The binder covers a mixed surface on its target, the proteasome lid subunit RPN8/RPN11 from Cyclobacteriaceae (possibly a single domain of it). Helices and neighbouring loops present a patch of aromatic and other nonpolar side chains, bordered by acidic and basic ones. The binder, an 80-residue miniprotein, meets this patch mainly with its third helix. Every structure and outcome here comes from computational prediction of the interface, with nothing measured.

Target sequence: MKIIFSKTLLDEILGQVEFVNEESCGFLFGTIQIQSKRISDFIKAENINRENKKIRFEIAPKDYFKAEDLALEKGWRLLGVYHTHLDSPPFPSKTDLKFAFEEFSYIIISLNNQKFSSLKSWTLNRKREFIEEEIEITAN

Starting binder: MSPETKAAIAKLEVEAFKVLNPIDNGPESSFTQEDLDEVRALYELAKSTGKKRYIRFFQYVVKFLENKLERLAREKAAAQ

Predicted starting complex, target first:
């Protein structure tokens, strides 16, 4: 699966997540084709984790439900979730696996000292193992 | 669509609002195994409808409650 992600949209997400000292998260919207997903928009979600927001995130069920409604209103699909890692590489955790859906893409944005370092996209195979998805960053 | 599927969808919509209406948005300690069991039954009902919106939502609520109950159990063990 290839993830098509505009540089403009990536920069908008980075503008909301850089210099934040907690894990940020949100929803990704767009269209699905046989070999690709095109990200058309995003919405940031509140991280409601009560234990340690620097290494974990949680999204309230109400915000997930609202994201599905928004996708329907716009004529999009809910493609998946993004979240940030603080000073660690963009690899999914055991907690990420626990909450993962097979149809979703999981974009992990690694921040080093609160600034963008790298990103990867992940999806589950039939064995519930994360596999990396190719990301194509497009010019506007 | 069968009458049974239509009735299930109507029930799921009402139950989704109950989950989304945080009347008891209290401490994590207010969630119980009975709450999880109820949502698991709603997840099974959602699967019977084929409606991905409700299937994903109630599956997510199950995962969310499982995580909270696991956290509460770990916190209780750590406090002893």
């Amino acid at each position: 699966m290839k993830i098509i992600f505009s540089k403009t949209l990536l920069d908008e997400i980075l503008g909301q997540v850089e210099f934040v000292n907690e894990e940020s998260c949100g929803f990704l919207f767009g269209t699905i084709q046989i070999q690709s997903k095109r990200i058309s928009d995003f919405i940031k979600a509140e991280n409601i984790n009560r234990e340690n927001k620097k290494i974990r995130f949680e999204i309230a069920p109400k915000d997930y439900f609202k994201a599905e409604d928004l996708a329907l209103e716009k004529g999009w699909r809910l493609l998946g979730v993004y979240h940030t890692h603080l000073d660690s590489p963009p690899f999914p955790s055991k907690t990420d696996l626990k909450f993962a859906f097979e149809e979703f893409s999981y974009i992990i944005i690694s921040l080093n000292n609160q600034k963008f370092s790298s990103l990867k996209s992940w999806t589950l195979n039939r064995k519930r193992e994360f596999i990396e998805e190719e990301i194509e960053i497009t010019a506007n | 669509m069968s009458p049974e599927t239509k009735a299930a969808i109507a029930k799921l919509e009402v139950e989704a609002f109950k989950v989304l209406n945080p009347i008891d948005n209290g401490p994590e300690s207010s969630f119980t195994q009975e709450d999880l069991d109820e949502v698991r039954a709603l997840y099974e009902l959602a699967k019977s409808t084929g409606k991905k919106r409700y299937i994903r939502f109630f599956q997510y609520v199950v995962k969310f409650l499982e995580n909270k109950l696991e956290r509460l159990a770990r916190e209780k063990a750590a406090a002893q």

Each mutant carries replacements in the binder and is compared with the working design, the best one so far.

Do Q59->P and Y60->F, both in helix 3, leave binding unchanged? No, predicted binding falls sharply. Binder Q59 rests on target F101, while Y60 hydrogen-bonds to the backbone of target I59 and lies against P61, Y64 and F101. The mutant cannot be placed reliably on the target. Proline may disrupt the helix, and phenylalanine lacks tyrosine's hydroxyl, so either could be responsible.

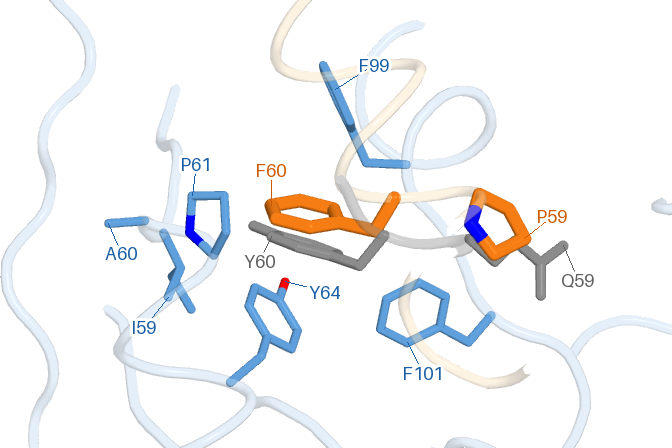
Y60->F and Q59->P near target I59, P61, Y64 and F101, with old side chains in gray, new ones in orange and target residues in blue. These views use one predicted model apiece and draw its polar contacts as dashes; the description keeps to bonds found in a majority of the models.

How do R56->D and E75->L in helix 3 rate? Very harmful to binding, by prediction. Binder R56 forms salt bridges with target E68 and E103. Aspartate loses both and, although it touches target Y64, sets a negative charge beside E68, which probably explains much of the drop. Neither side chain at binder position 75 keeps a steady contact.

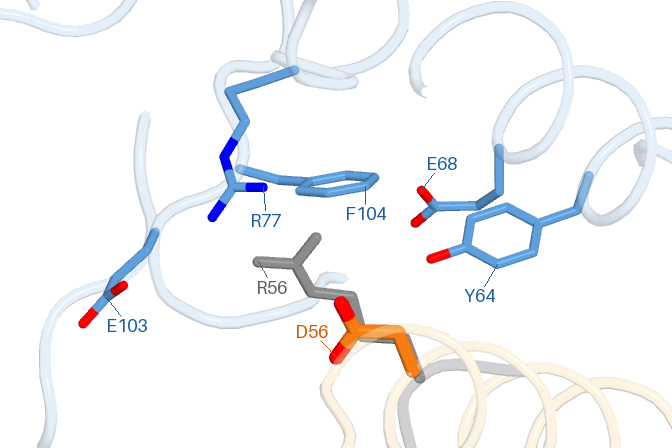
R56->D with target Y64, E68, R77 and E103.

With E28->D in a loop and R53->S in helix 3, is the complex more or less stable? About equally stable in the model, so the working design stays. Binder E28 touches target R50, a contact the shorter aspartate loses. Binder R53 lies on target F65 and pairs with D69; serine still touches F65, adds E68 and hydrogen-bonds to D69. The binder sits differently, however, so serine may not be an equal substitute in the original pose.

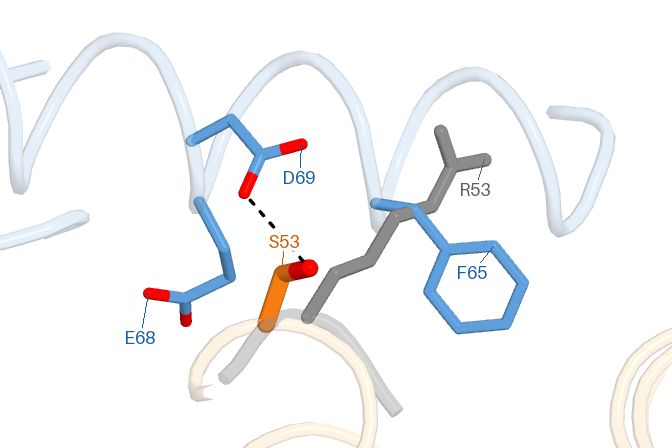
R53->S with target F65, E68 and D69, the old binder overlaid on the new pose.

Suppose D35->R goes into helix 2 and K63->T into helix 3: what happens to binding? It is predicted to increase. Binder K63 hydrogen-bonds to the backbone of target K98 and touches F99, but sits near the like charge of R128. Threonine gives up that bond and nestles against K98 and F99, plausibly relieving repulsion. Elsewhere, binder K52 gains a salt bridge to target E103, while binder R71 loses one to target E58. Position 35 has no steady contact either way, though its part cannot be excluded. Both replacements join the working design.

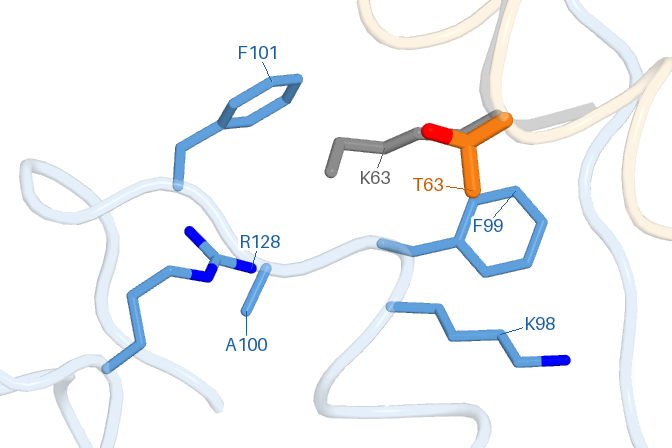
K63->T with target K98, F99 and R128.

What do Y60->E and E70->D in helix 3 do to the strength of the complex? They weaken it greatly in the prediction. Glutamate at binder position 60 loses tyrosine's hydrogen bond and nonpolar contacts, ending up near the like charge of target E68 in a different pose. Binder E70 pairs with target K98, but aspartate does not, perhaps because it is too short.

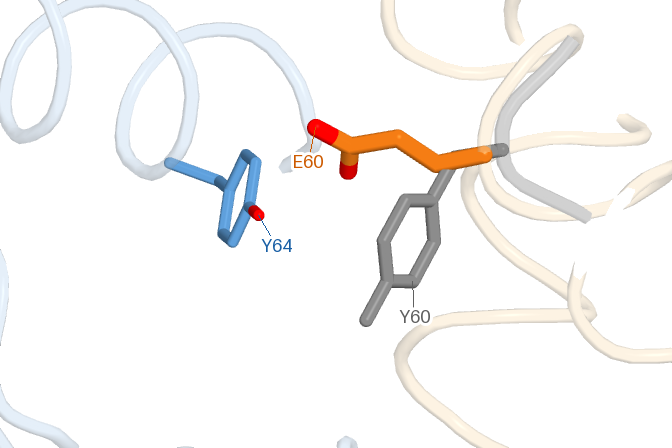
Y60->E with target Y64, the old binder overlaid on the new pose.

Is binding unchanged by F17->L in helix 1 and F57->H in helix 3? No, computed binding goes up. Binder F17 has no steady contact, whereas leucine meets target F65. Binder F57 touches target P61, Y64 and F65, and histidine keeps only F65. Binder R53 also gains a hydrogen bond to the F65 backbone and contact with target E68. The smaller side chains may let the helices settle around F65, though neither can take the credit alone. Both are carried forward.

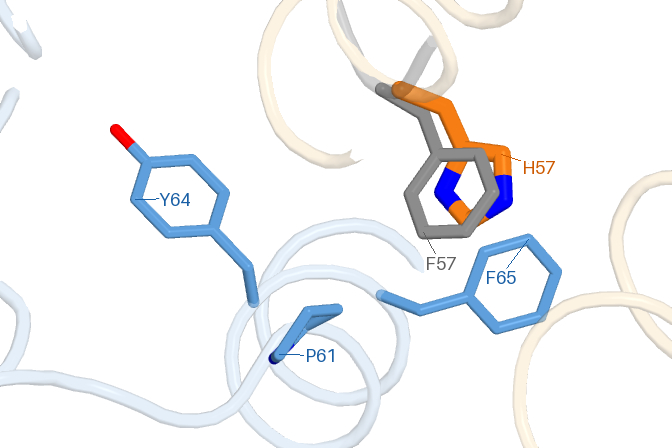
F57->H with target P61, Y64 and F65.

How do E13->A in helix 1 and F64->W in helix 3 rate? Harmful, the model suggests. Binder position 13 makes no steady contact before or after. Binder F64 fits against target I48 and P61; tryptophan leaves I48, keeps P61, reaches F99 and hydrogen-bonds to E58. Meanwhile, binder A16 and L17 lose target F65, and L20 loses P61. The larger ring may gain its contacts at the expense of helix 1.

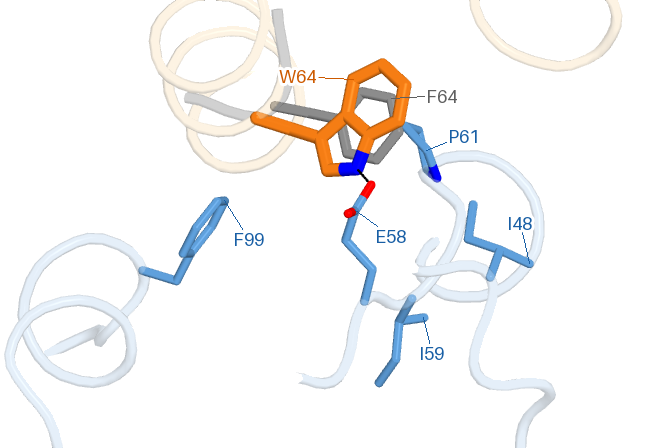
F64->W with target I48, E58, P61 and F99.

Would L20->M in helix 1 and F64->V in helix 3 make the complex more or less stable? Much less stable, as modelled. Methionine preserves binder L20's contacts with target P61, K62 and F65. Valine at 64 loses target I48 and P61 and only grazes F99, and binder N67 loses its hydrogen bond to target E58. Valine, small and less suited to a helix, is the likelier cause.

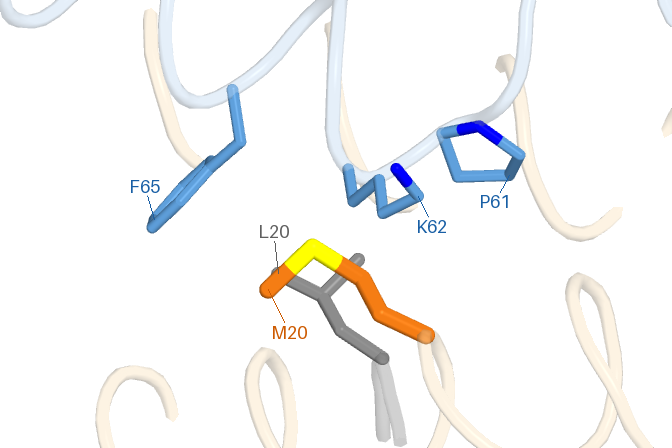
L20->M with target P61, K62 and F65.

What happens to binding if F64->W comes with R71->K, also in helix 3? Expected binding decreases. Lysine keeps binder R71's contact with target E51 and adds a salt bridge to it. Tryptophan again trades target I48 for E58 and F99, and the same helix 1 contacts disappear. Seeing this with different companion replacements suggests that tryptophan fits less well than phenylalanine.

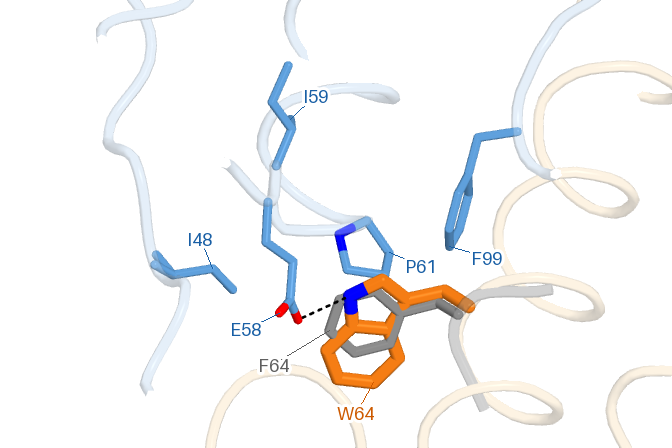
F64->W with target I48, E58, P61 and F99.

What do R53->V and Q59->V in helix 3 do to the complex? They are predicted to weaken it severely, leaving no dependable pose. Binder R53 engages target F65, E68 and D69, and Q59 covers target F101. Valine has no polar group to meet D69, as arginine and serine do, and its branched shape may unsettle the helix at either position.

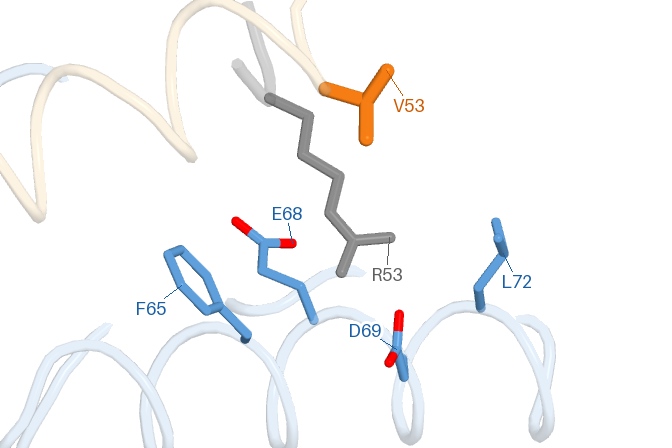
R53->V with target F65, E68, D69 and L72.

Do R56->K and K68->F in helix 3 leave binding as it is? No, predicted binding goes down. Binder R56 bridges target E68 and E103 and lies on F101 and F104. Lysine only brushes the two glutamates, so positive charge alone seems insufficient without arginine's broad, flat end. Binder K68 skims target R50 and E58, while phenylalanine finds no steady partner. The pose shifts, and helix 1 loses contacts.

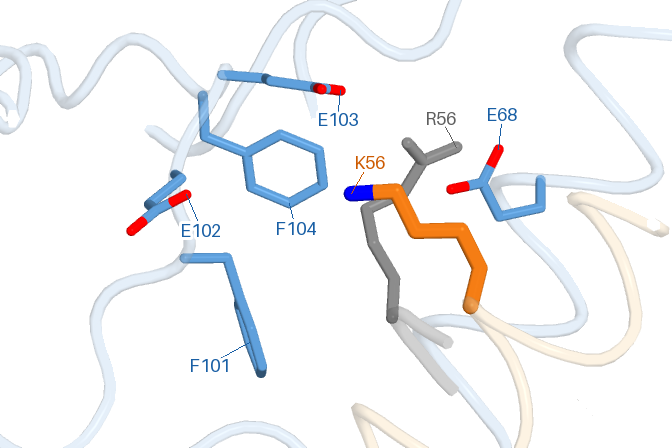
R56->K with target E68, F101, E103 and F104.

How do R56->H and E70->G in helix 3 rate? Strongly harmful, according to the prediction. Histidine keeps target F101 and hydrogen-bonds to E103, but neither of binder R56's salt bridges survives. Glycine removes the bridge to target K98 and may loosen the helix. The loss of charge pairs at both sites probably contributes.

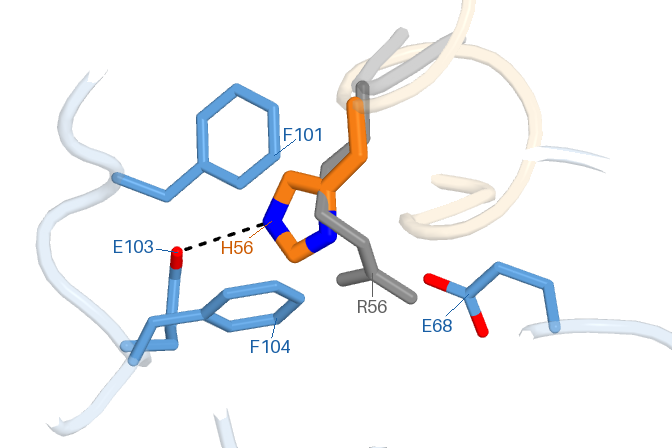
R56->H with target E68, F101, E103 and F104.

If F64->D and E70->K go into helix 3, is the complex more or less stable? Far less stable in the model. Aspartate gives up the nonpolar contacts with target I48 and P61 and brings a negative charge near E58. Lysine cannot pair with target K98 as binder E70 does. Both charges appear mismatched to their surroundings.

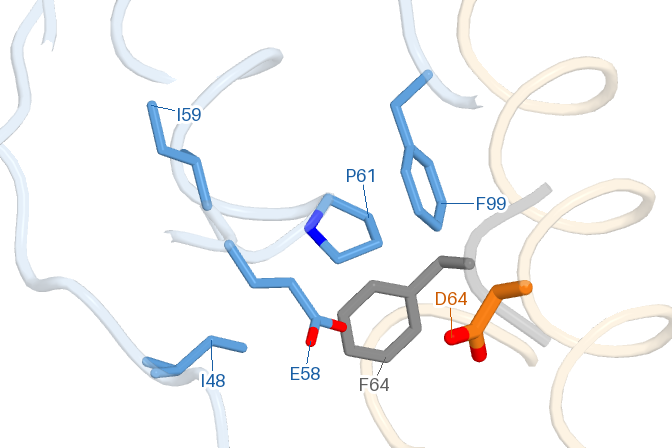
F64->D with target I48, E58, P61 and F99.

Suppose helix 3 receives H57->I and Y60->E: what happens to binding? Computed binding drops steeply, and no convincing placement emerges. Binder H57 lies on target F65, and Y60 spans target P61, Y64, F99 and F101. Isoleucine's effect cannot be separated, but glutamate at 60 again accompanies a large loss, suggesting that this nonpolar patch accommodates a charge poorly.

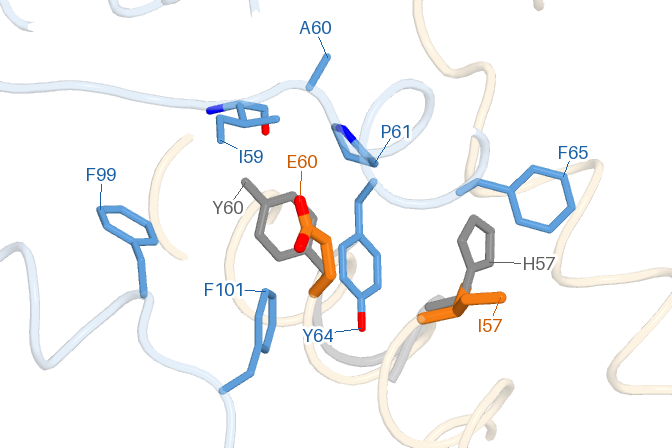
Y60->E and H57->I with target I59, P61, Y64, F65, F99 and F101.

What do F64->L and N67->D in helix 3 do to the strength of the complex? They weaken it, by prediction. Leucine touches target E58, P61 and F99 but, like the other substitutes at 64, misses I48. Binder N67 hydrogen-bonds to target E58 and K98. Aspartate forms a salt bridge with K98 and keeps F99, but cannot normally donate a hydrogen bond to E58. New bonds from the binder's backbone to target R50 apparently do not compensate.

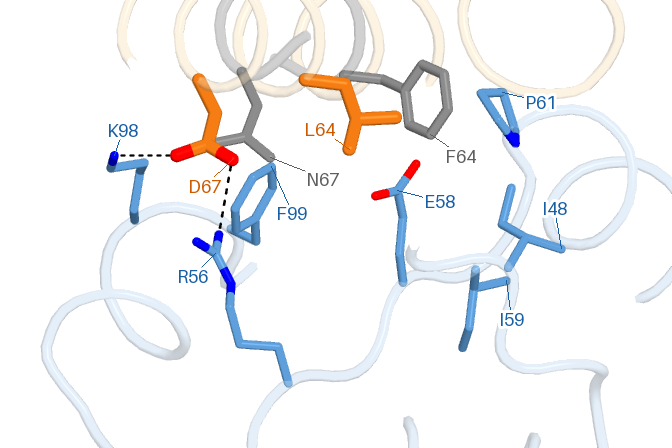
F64->L and N67->D with target I48, E58, P61, K98 and F99.

Is binding the same after L17->I and D24->N in helix 1? No, modelled binding declines. Asparagine keeps binder D24's contact with target K62 and adds a hydrogen bond to its backbone. Isoleucine, however, loses binder L17's contact with target F65, as does neighbouring A16, and binder L20 leaves target P61 and K62. The lost packing seems to outweigh the new bond.

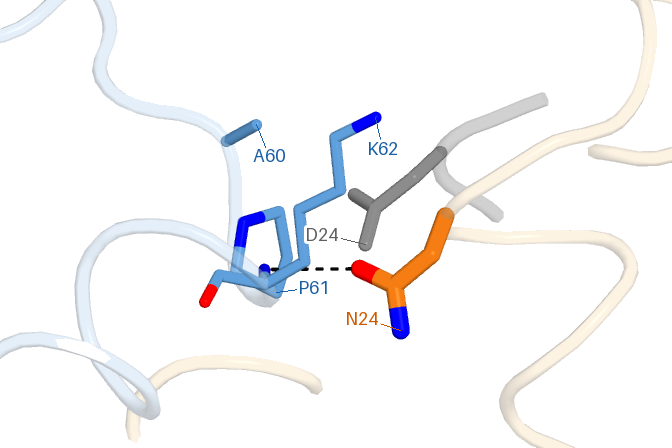
D24->N with target A60, P61 and K62.

How do V61->I and N67->P in helix 3 rate? Probably harmful to binding, the computation says. Isoleucine firms up binder V61's faint contact with target P61. Proline loses binder N67's hydrogen bonds to target E58 and K98 and its contact with F99, and may bend the helix. Helix 1 also loses contacts with target F65 and P61.

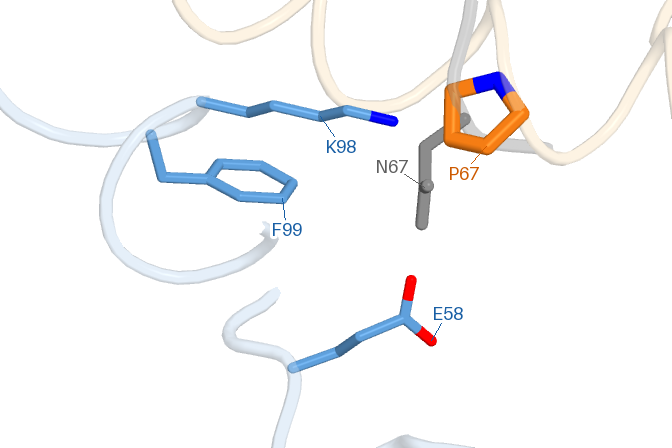
N67->P with target E58, K98 and F99.

The best design overall carries F17->L, D35->R, F57->H and K63->T. It is predicted to bind better than the starting binder, with a confidently modelled interface.

Final binder: MSPETKAAIAKLEVEALKVLNPIDNGPESSFTQERLDEVRALYELAKSTGKKRYIRHFQYVVTFLENKLERLAREKAAAQ

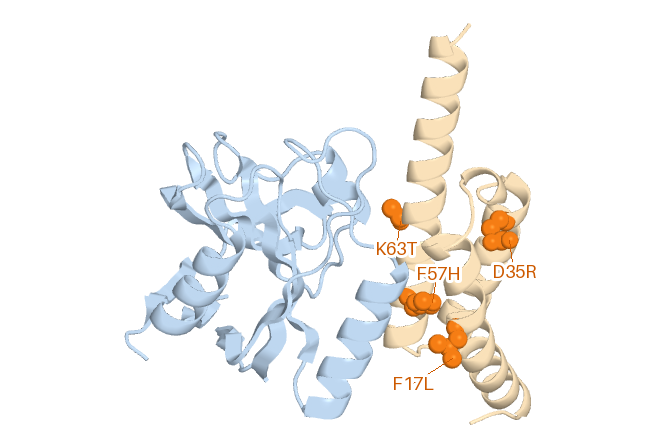
The whole final complex, with the target in pale blue, the binder in pale orange and side chains that differ from the start as orange spheres.

What does this target want from a binder? Since replacements come in pairs, preferences at single positions are inferences. The predictions favor a third helix with tyrosine at 60, bonding to the target's I59 backbone amid nonpolar residues, and phenylalanine at 64, reaching target I48 and P61. Around these, they favor arginine at 56 for target E68 and E103, asparagine at 67 for target E58 and K98, and glutamate at 70 for target K98. Binder position 53 suits a side chain that can bond to target D69, and a compact, neutral threonine suits 63. Target F65 and P61 are best covered by binder A16, L17 and L20 from helix 1, with H57 alongside on F65.

The predictions disfavor acidic residues at binder positions 56, 60 and 64, side chains larger or smaller than phenylalanine at 64, and proline or glycine within the binding helix. They also warn against buying a new hydrogen bond or salt bridge at the cost of helix 1's packing.